The starting design is a minibinder of 69 residues, three helices joined by short loops, and it sits on a metal-binding protein whose sequence here may be one domain of a longer chain. Helices 2 and 3 face the target; helix 1 lies behind them. Everything said here about structure and binding is computed, and none of it has been measured.

Target, the metal-binding protein: MKANSRFLRLAAFAAFIALPPVYAAVPTTIDVHRDANCGCCKKWIAHLEQNGFKVIDHVETDMSAVKQSLGVAPRLASCHTAVIDGKFVEGHVPAEQVRELANRDDLIGVAVPGMPAGSPGMEVDGVSHAYQVIGLNKSGRDEVVAEYPGH

Starting binder: SEEEEFRRLYEEYREKMEELAREGRYSELFSLYSEAFDELSEIADKYPGIEKEFLDLWQDFNKIIEENQ

The two are predicted to dock like this:
């Protein structure tokens, strides 16, 4: 068989079928607990969804009970409380720190205390306050996990 | 009592915040919110008998911010 070198050259261009990786990233699921009429909570949920989280939204009638059951100290409290991998996420925590929490088994949870203007879901015209993301460790001590400057 | 003083401070802050919200003074509202949070949460952390009351009242307090988004 002598005449087929031209077919071999053409076939060399045909088949880098780059098989896509079989594993699609599994979306990380987070349960969010909030009051019925919390507009900033809904905006925070949208922030998480835009950053690859699957949100299960729970409307609660007694948010203080939710916070107490999860060990959210008063100094860390905000309007909504979320749970991911058994760890709390209190308030308007940026999606980056929610994702990083998966690797922090030394933490009970993370929080953005209060509702600082400019945090995710708290966008207010012309206002951006500095805030910190606080981690609560298993010994009950605070750790600054991230800082966000105001402007 | 500590509970009575806490509630008095809460009502003073709440009244001021509601006034700022009605007047559309949101930069001052958020600043006052941060001041109130720092003071009231510190009292609640120091006095365990106040924790539940803080969390209940603070959820109501947060509605002032939520309604002015």
């Amino acid at each position: 068989m002598k005449a087929n070198s031209r077919f071999l050259r053409l076939a060399a261009f045909a088949a880098f079928i780059a098989l896509p990786p079989v594993y699609a990233a599994v979306p990380t699921t987070i349960d969010v607990h909030r009051d019925a009429n919390c507009g900033c909570c809904k905006k925070w949920i949208a922030h998480l969804e835009q950053n690859g989280f699957k949100v299960i939204d729970h409307v609660e009638t007694d948010m203080s009970a939710v916070k107490q059951s999860l060990g959210v100290a008063p100094r860390l409290a905000s309007c909504h409380t979320a749970v991911i991998d058994g760890k709390f996420v209190e308030g308007h925590v940026p999606a980056e720190q929610v994702r990083e929490l998966a690797n922090r088994d030394d933490l009970i949870g993370v929080a953005v205390p209060g509702m600082p203007a400019g945090s995710p879901g708290m966008e207010v015209d012309g206002v951006s306050h500095a805030y910190q993301v606080i981690g609560l460790n298993k010994s009950g001590r605070d750790e600054v996990v991230a800082e966000y400057p105001g402007h | 009592s500590e509970e009575e003083e806490f509630r008095r401070l809460y009502e003073e802050y709440r009244e001021k915040m509601e006034e700022l919200a009605r007047e559309g003074r949101y930069s001052e509202l958020f600043s006052l919110y941060s001041e109130a949070f720092d003071e009231l949460s510190e009292i609640a952390d120091k006095y365990p008998g106040i924790e539940k009351e803080f969390l209940d009242l603070w959820q109501d307090f947060n509605k002032i911010i939520e309604e002015n988004q």

In the starting model, the binder's helix 2 lays a row of side chains across the target. F30 rests against the target's M122 and V124, Y33 against G114 and M115, and F37 reaches R75, A77, P113 and G114. Further along, the binder's S41, A44 and D45 meet the target's P74, and D45 also forms a salt bridge with R75. On helix 3, the binder's E51 and F54 cover the same proline, L55 touches S64, K67 and Q68, and Q59 hydrogen-bonds to D35 and to the backbone of C79. Near the end of that helix, N62, I65 and E66 lie over the target's M115 and its cysteines. One awkward spot is the binder's D56, which hydrogen-bonds to the target's S64 but sits close to the like-charged D62.

The first mutant is E66Y, near the end of the binder's helix 3, where E66 lies against the target's C38 and C40. Regarding the target, the E66Y mutant is predicted to be a better binder than the starting design, and it becomes the current lead. The binder's Y66 keeps both cysteines, adds the target's N37 and hydrogen-bonds to D35. A likely reason is that an uncharged aromatic ring offers more surface here than a glutamate, without bringing a negative charge near D35.

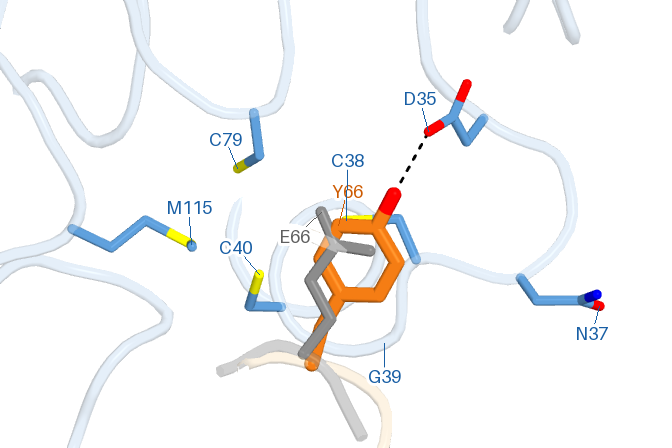
E66Y, with the old side chain in gray, the new one in orange and the target's D35, N37, C38, G39, C40, C79 and M115 in blue. These views use one predicted model apiece and draw its polar contacts as dashes; some don't hold up in repeat predictions, and the text doesn't count them.

Next come two changes on the binder's helix 2, F30A and D45Y. F30 covers the target's M122 and V124, while D45 touches P74 and R75 and holds the salt bridge to R75. The predicted consequence of F30A with D45Y is weakened binding, so the E66Y design stays in the lead. The binder's A30 is left with only a faint contact to the target's H129, and Y45 still lies on R75 but has no charge to pair with it. Both losses are plausible causes, and this mutant cannot separate them.

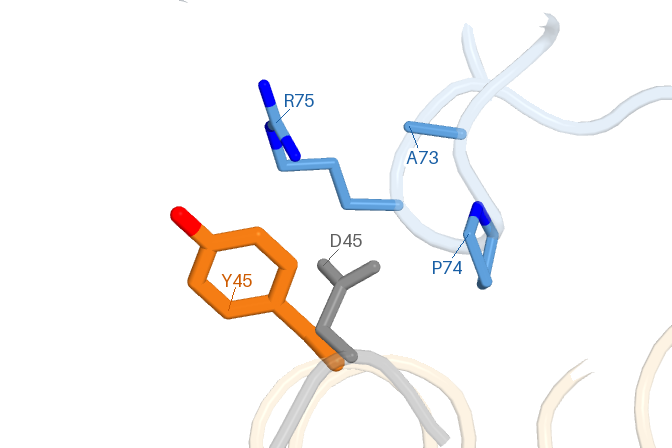
D45Y, with the target's A73, P74 and R75.

F54L is a single change on the binder's helix 3, where F54 lies flat on no one but the target's P74. The interaction made by the F54L mutant is predicted to lose much of its strength against the current lead, which is kept. The model no longer places the mutant reliably on the target, so there are no new contacts to read. Leucine is smaller and has no aromatic ring to set against the proline, which probably matters.

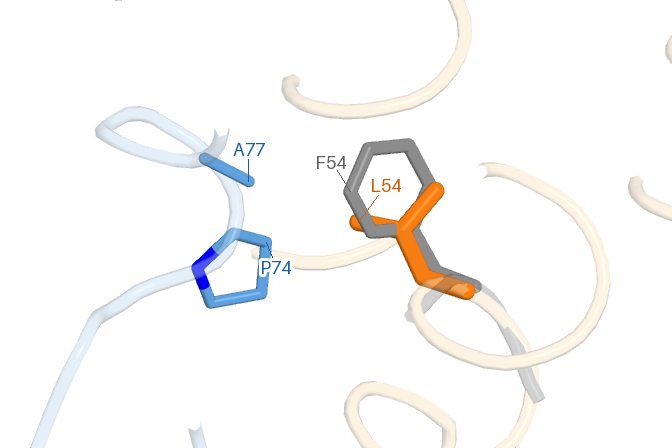
F54L, laid onto the earlier design's pose, with the target's P74 and A77.

Two more changes on helix 3 arrive together, L55Y and W58Q. The binder's L55 touches the target's S64, K67 and Q68, and W58 only grazes A77. L55Y with W58Q, binder against the target: a large predicted improvement on the current lead, and both changes are carried forward. The binder's Y55 keeps its old contacts, spreads to A73, P74 and A77, and hydrogen-bonds to the backbone of V72. Q58 now hydrogen-bonds to the backbone of A77 and touches S78. Each new side chain can combine contact with a polar bond, but how the gain divides between them is unknown.

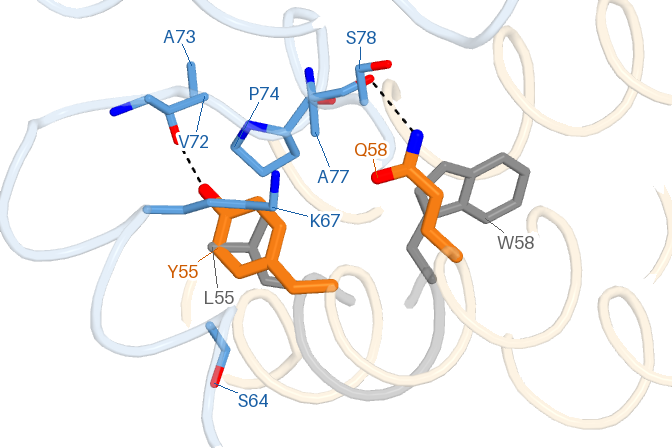
L55Y and W58Q, with the target's S64, K67, V72, A73, P74, A77 and S78.

K52L is also on the binder's helix 3. K52 forms a salt bridge with the target's D62 and a hydrogen bond to S64. Status of K52L: predicted affinity is about the same as that of the current lead, which keeps its lysine. The binder's L52 lies against the target's S64 and Q68 instead, and the backbone of D56 picks up a hydrogen bond to S64, while E51 loses its bond to Q68. Apolar contact seems to make up for the lost charge pair.

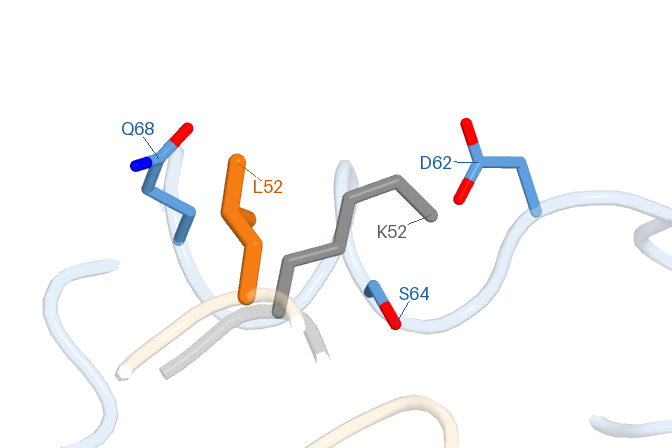
K52L, with the target's D62, S64 and Q68.

Q58F and N62Q are made together on helix 3. In the lead, the binder's Q58 bonds to the backbone of the target's A77 and touches S78, and N62 lies against C79 and M115. As a result of Q58F with N62Q, affinity toward the target is predicted to be lost, and neither change is kept. The binder's F58 finds no lasting contact, although Q62 holds its place and adds a hydrogen bond to the backbone of S78. Phenylalanine cannot replace the glutamine's hydrogen bond, a likely part of the loss, though the pair leaves the blame unassigned.

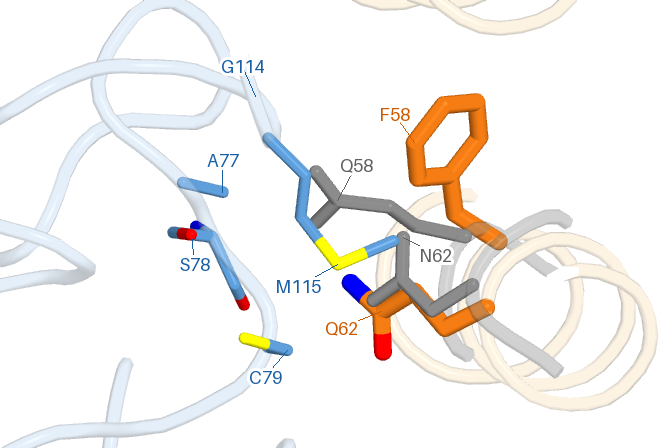
Q58F and N62Q, with the target's A77, S78, C79, G114 and M115.

The next pair, F30K and Q59I, spans both helices. The binder's F30 now covers the target's A117, M122 and V124, and Q59 hydrogen-bonds to D35 and to the backbone of C79. Regarding the target, the F30K and Q59I mutant is predicted to be a far worse binder than the current lead, which stands. The binder's K30 only brushes V124, and I59 touches M63 but can make neither hydrogen bond. Either change could be costly, and the pair alone does not say which.

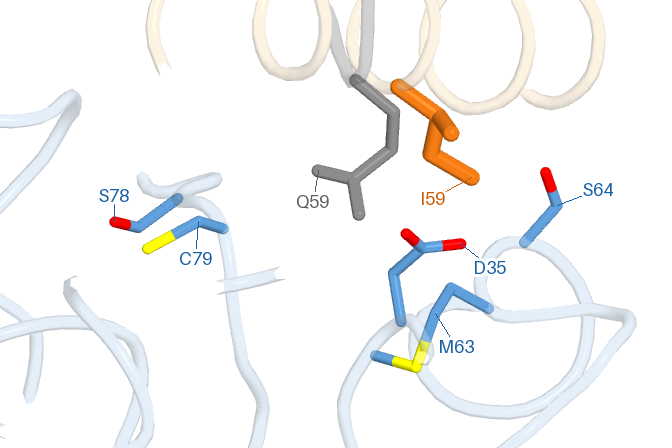
Q59I, with the target's D35, M63, S64, S78 and C79.

F30K alone helps to settle that. The binder's F30 starts from the same contacts with the target's A117, M122 and V124. The consequence of F30K is strongly weakened binding, by prediction, and the lead is unchanged. The binder's K30 keeps only V124, and nearby F37 lets go of the target's R75 and P113. So lysine at position 30 is enough for a large loss by itself, while the effect of Q59I remains open. A charged, flexible chain is probably a poor substitute for an aromatic ring on this apolar patch.

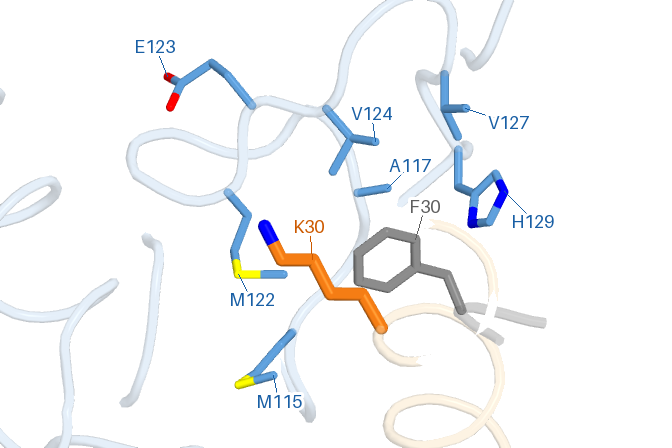
F30K, with the target's M115, A117, M122, E123, V124, V127 and H129.

Q58M tests position 58 on helix 3 by itself. The binder's Q58 hydrogen-bonds to the backbone of the target's A77 and touches S78. The interaction made by the Q58M mutant is predicted to lose strength against the current lead, and glutamine stays. The binder's M58 makes no lasting contact, and the bond from E51 to the target's Q68 goes too. Methionine is of similar size but cannot hydrogen-bond as glutamine does, which may well be the reason.

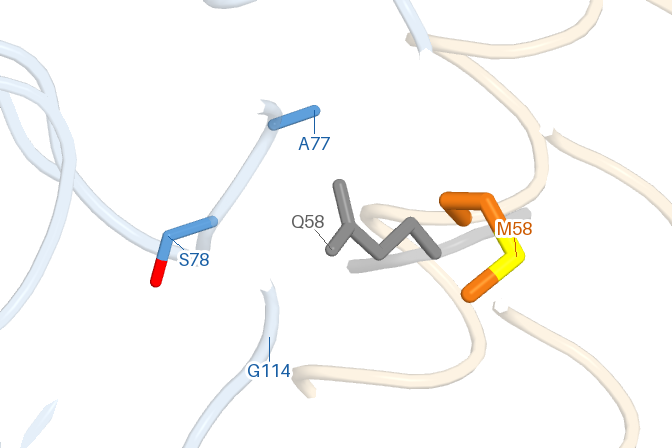
Q58M, with the target's A77, S78 and G114.

Y33F, on the binder's helix 2, removes a single hydroxyl. Y33 lies over the target's G114 and M115. Y33F, binder against the target: a predicted regression from the current lead, so the tyrosine remains. The binder's F33 touches the same two residues, so the contacts do not explain the drop. The hydroxyl evidently counts for something in the prediction, but the model does not show what.

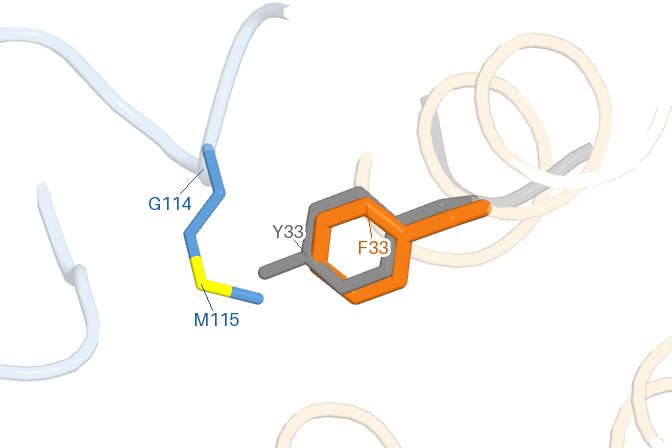
Y33F, with the target's G114 and M115.

Y55A and Y66K change two tyrosines on helix 3 at once. The binder's Y55 covers the target's S64, K67, Q68, A73, P74 and A77 and bonds to the backbone of V72; Y66 lies on N37, C38 and C40. Status of Y55A with Y66K: predicted affinity is greatly diminished versus the current lead, which keeps both tyrosines. The model cannot settle on where this mutant sits. Two aromatic rings vanish together, a likely cause, though their shares cannot be told apart.

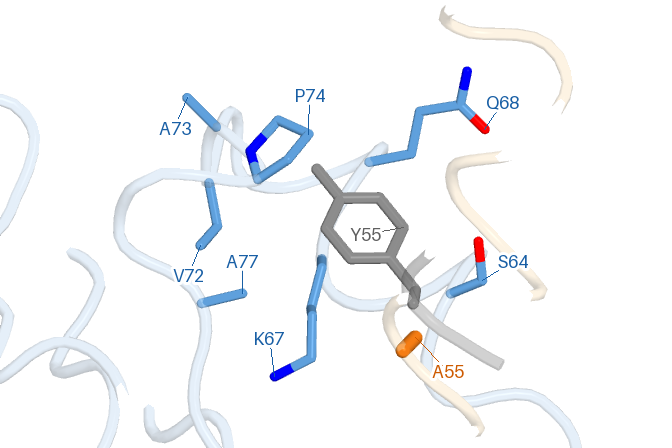
Y55A, with the target's S64, K67, Q68, V72, A73, P74 and A77.

Y33W returns to helix 2, where the binder's Y33 rests on the target's G114 and M115. As a result of Y33W, affinity toward the target is predicted to be gained, and this mutant becomes the current lead. The binder's W33 touches only M115, but Y26 now reaches the target's V124 and D125, and S27 hydrogen-bonds to H129. In exchange, K52 gives up its polar bonds to D62 and S64. A larger aromatic surface beside the methionine probably helps, perhaps with the new contacts nearby.

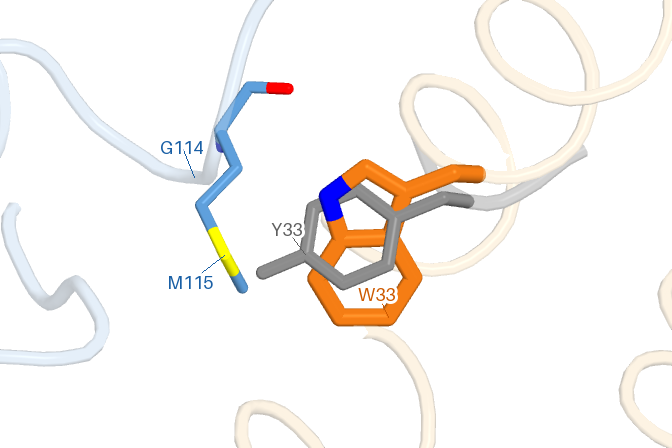
Y33W, with the target's G114 and M115.

Q69Y alters the last residue of the binder, in the loose tail after helix 3, where Q69 touches the target's V124. Regarding the target, the Q69Y mutant is predicted to be a far worse binder than the current lead, which is retained. The binder's Y69 still touches V124, but Y26 loses V124 and D125, and S27 loses V127. The bulkier ring may disturb these neighbors, though the contacts only partly account for so large a drop.

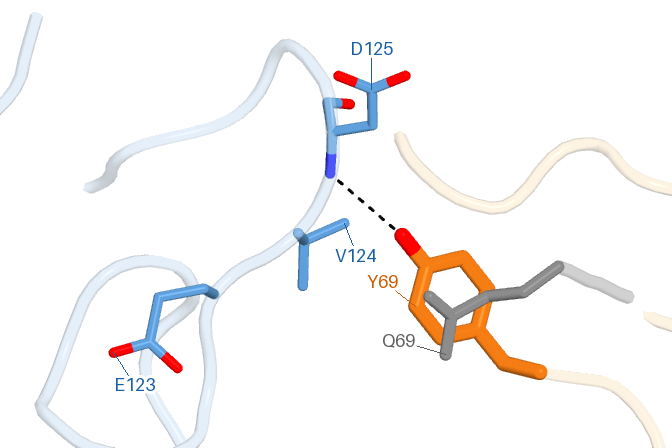
Q69Y, with the target's E123, V124 and D125.

F37I and D45M are paired on helix 2. The binder's F37 covers the target's R75, A77, P113 and G114, and D45 has by now only a light touch on A73 and P74. The predicted consequence of F37I with D45M is severely weakened binding, and the lead holds. The binder's I37 has no lasting contact, while M45 gains P74 and R75. The smaller, non-aromatic side chain at 37 is the likelier culprit, but the pair does not prove it.

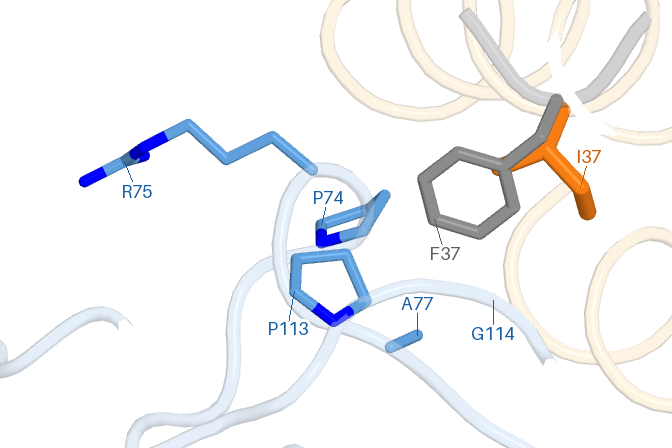
F37I, with the target's P74, R75, A77, P113 and G114.

K52A revisits position 52 on helix 3, where the binder's K52 now lies along the target's S64. The interaction made by the K52A mutant is predicted to lose strength against the current lead, so the lysine stays. The binder's A52 hardly reaches S64, and Y26 loses D125. Alanine is probably too short here, which also fits the earlier leucine, long enough to keep its contact.

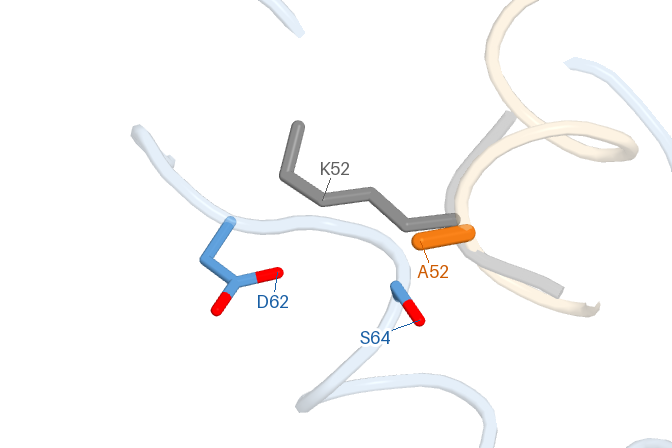
K52A, with the target's D62 and S64.

E51D shortens an acidic side chain at the start of helix 3. The binder's E51 hydrogen-bonds to the target's Q68 and lies against P74. E51D, binder against the target: by prediction, about level with the current lead, which is left as it is. The binder's D51 keeps only faint contact with both residues. This bond therefore seems to contribute little.

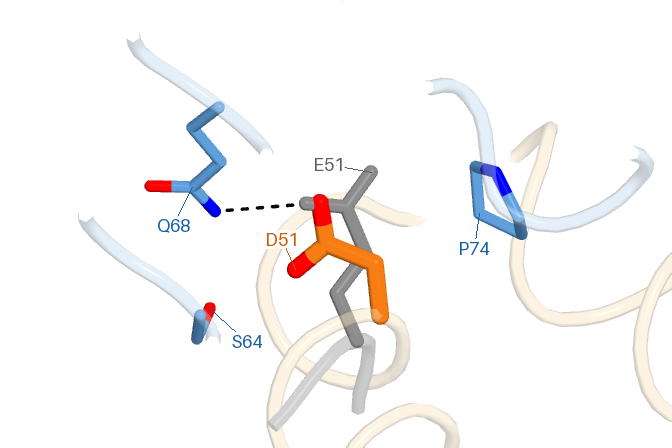
E51D, with the target's S64, Q68 and P74.

E3K swaps a negative charge for a positive one on the binder's helix 1, where E3 touches nothing on the target. Status of E3K: predicted affinity is improved over the current lead, and the change is carried forward. The binder's K3 touches nothing either. Elsewhere, K52 regains its salt bridge to the target's D62, while Q58 loses M115. These contacts do not clearly explain the gain, and any effect of the new charge must be indirect.

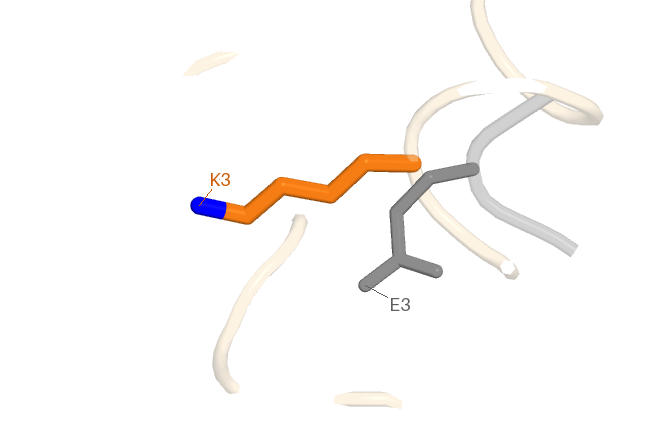
E3K, with no target residue close enough to be drawn.

F30I puts a different apolar residue at position 30 on helix 2. The binder's F30 now covers the target's M115, P116, A117, M122 and V124. As a result of F30I, much affinity toward the target is predicted to be lost, and phenylalanine stays. The binder's I30 keeps only A117, and Y26 and S27 lose their contacts with V124, D125 and H129. Being apolar is apparently not enough here; the size and flat ring of phenylalanine seem to matter.

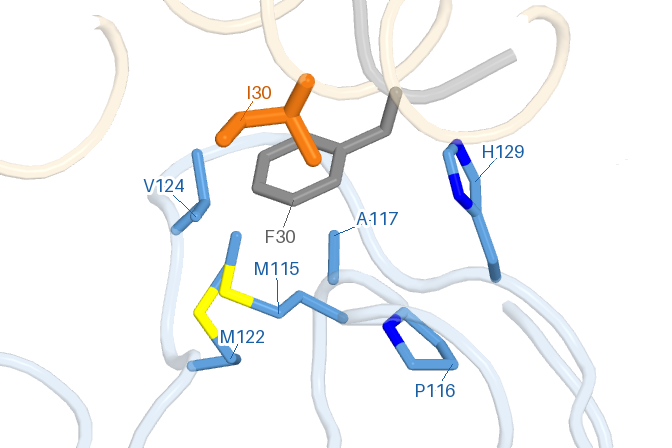
F30I, with the target's M115, P116, A117, M122, V124 and H129.

The best design overall is therefore the E3K mutant, which carries E3K, Y33W, L55Y, W58Q and E66Y together. It is predicted to bind far better than the starting design, and its modelled interface is a confident one.

Final binder: SEKEEFRRLYEEYREKMEELAREGRYSELFSLWSEAFDELSEIADKYPGIEKEFYDLQQDFNKIIYENQ

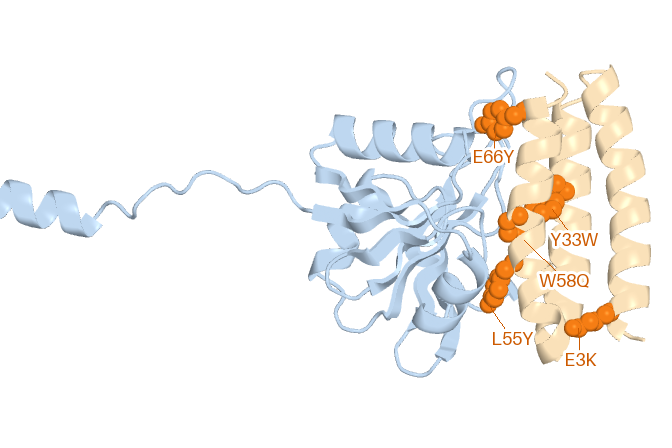
The whole final complex, with the target in pale blue, the binder in pale orange and the side chains that differ from the start as orange spheres.

What the predictions favor is a binder that sets broad aromatic side chains on the target's apolar surface and adds polar groups where the target's backbone is open to them. On helix 2, position 30 wants phenylalanine over the target's M115 to V124 stretch: lysine and isoleucine each cost a great deal alone, and alanine did poorly alongside another change. Position 33, over M115, favors tryptophan, then tyrosine, then phenylalanine. Position 37 appears to need its phenylalanine near R75 and P113, though isoleucine was tried only with D45M. Position 45 stays unresolved, since both of its changes came with partners.

On helix 3, phenylalanine at 54 against the target's P74 looks essential, at least compared with leucine. Tyrosine at 55 and glutamine at 58 are favored as a pair; methionine at 58 is worse by itself, while the evidence against alanine at 55 comes from a double change. Position 52 accepts lysine or leucine but not the short alanine, and position 51 tolerates either acid. Tyrosine at 66 is preferred to glutamate beside the target's cysteines. At 59, the hydrogen-bonding glutamine is the safer choice, but isoleucine was never tested alone. The predictions also advise against a bulky tyrosine at the tail, and the gain at position 3 is a reminder that a residue far from the target can matter for reasons the contacts do not show.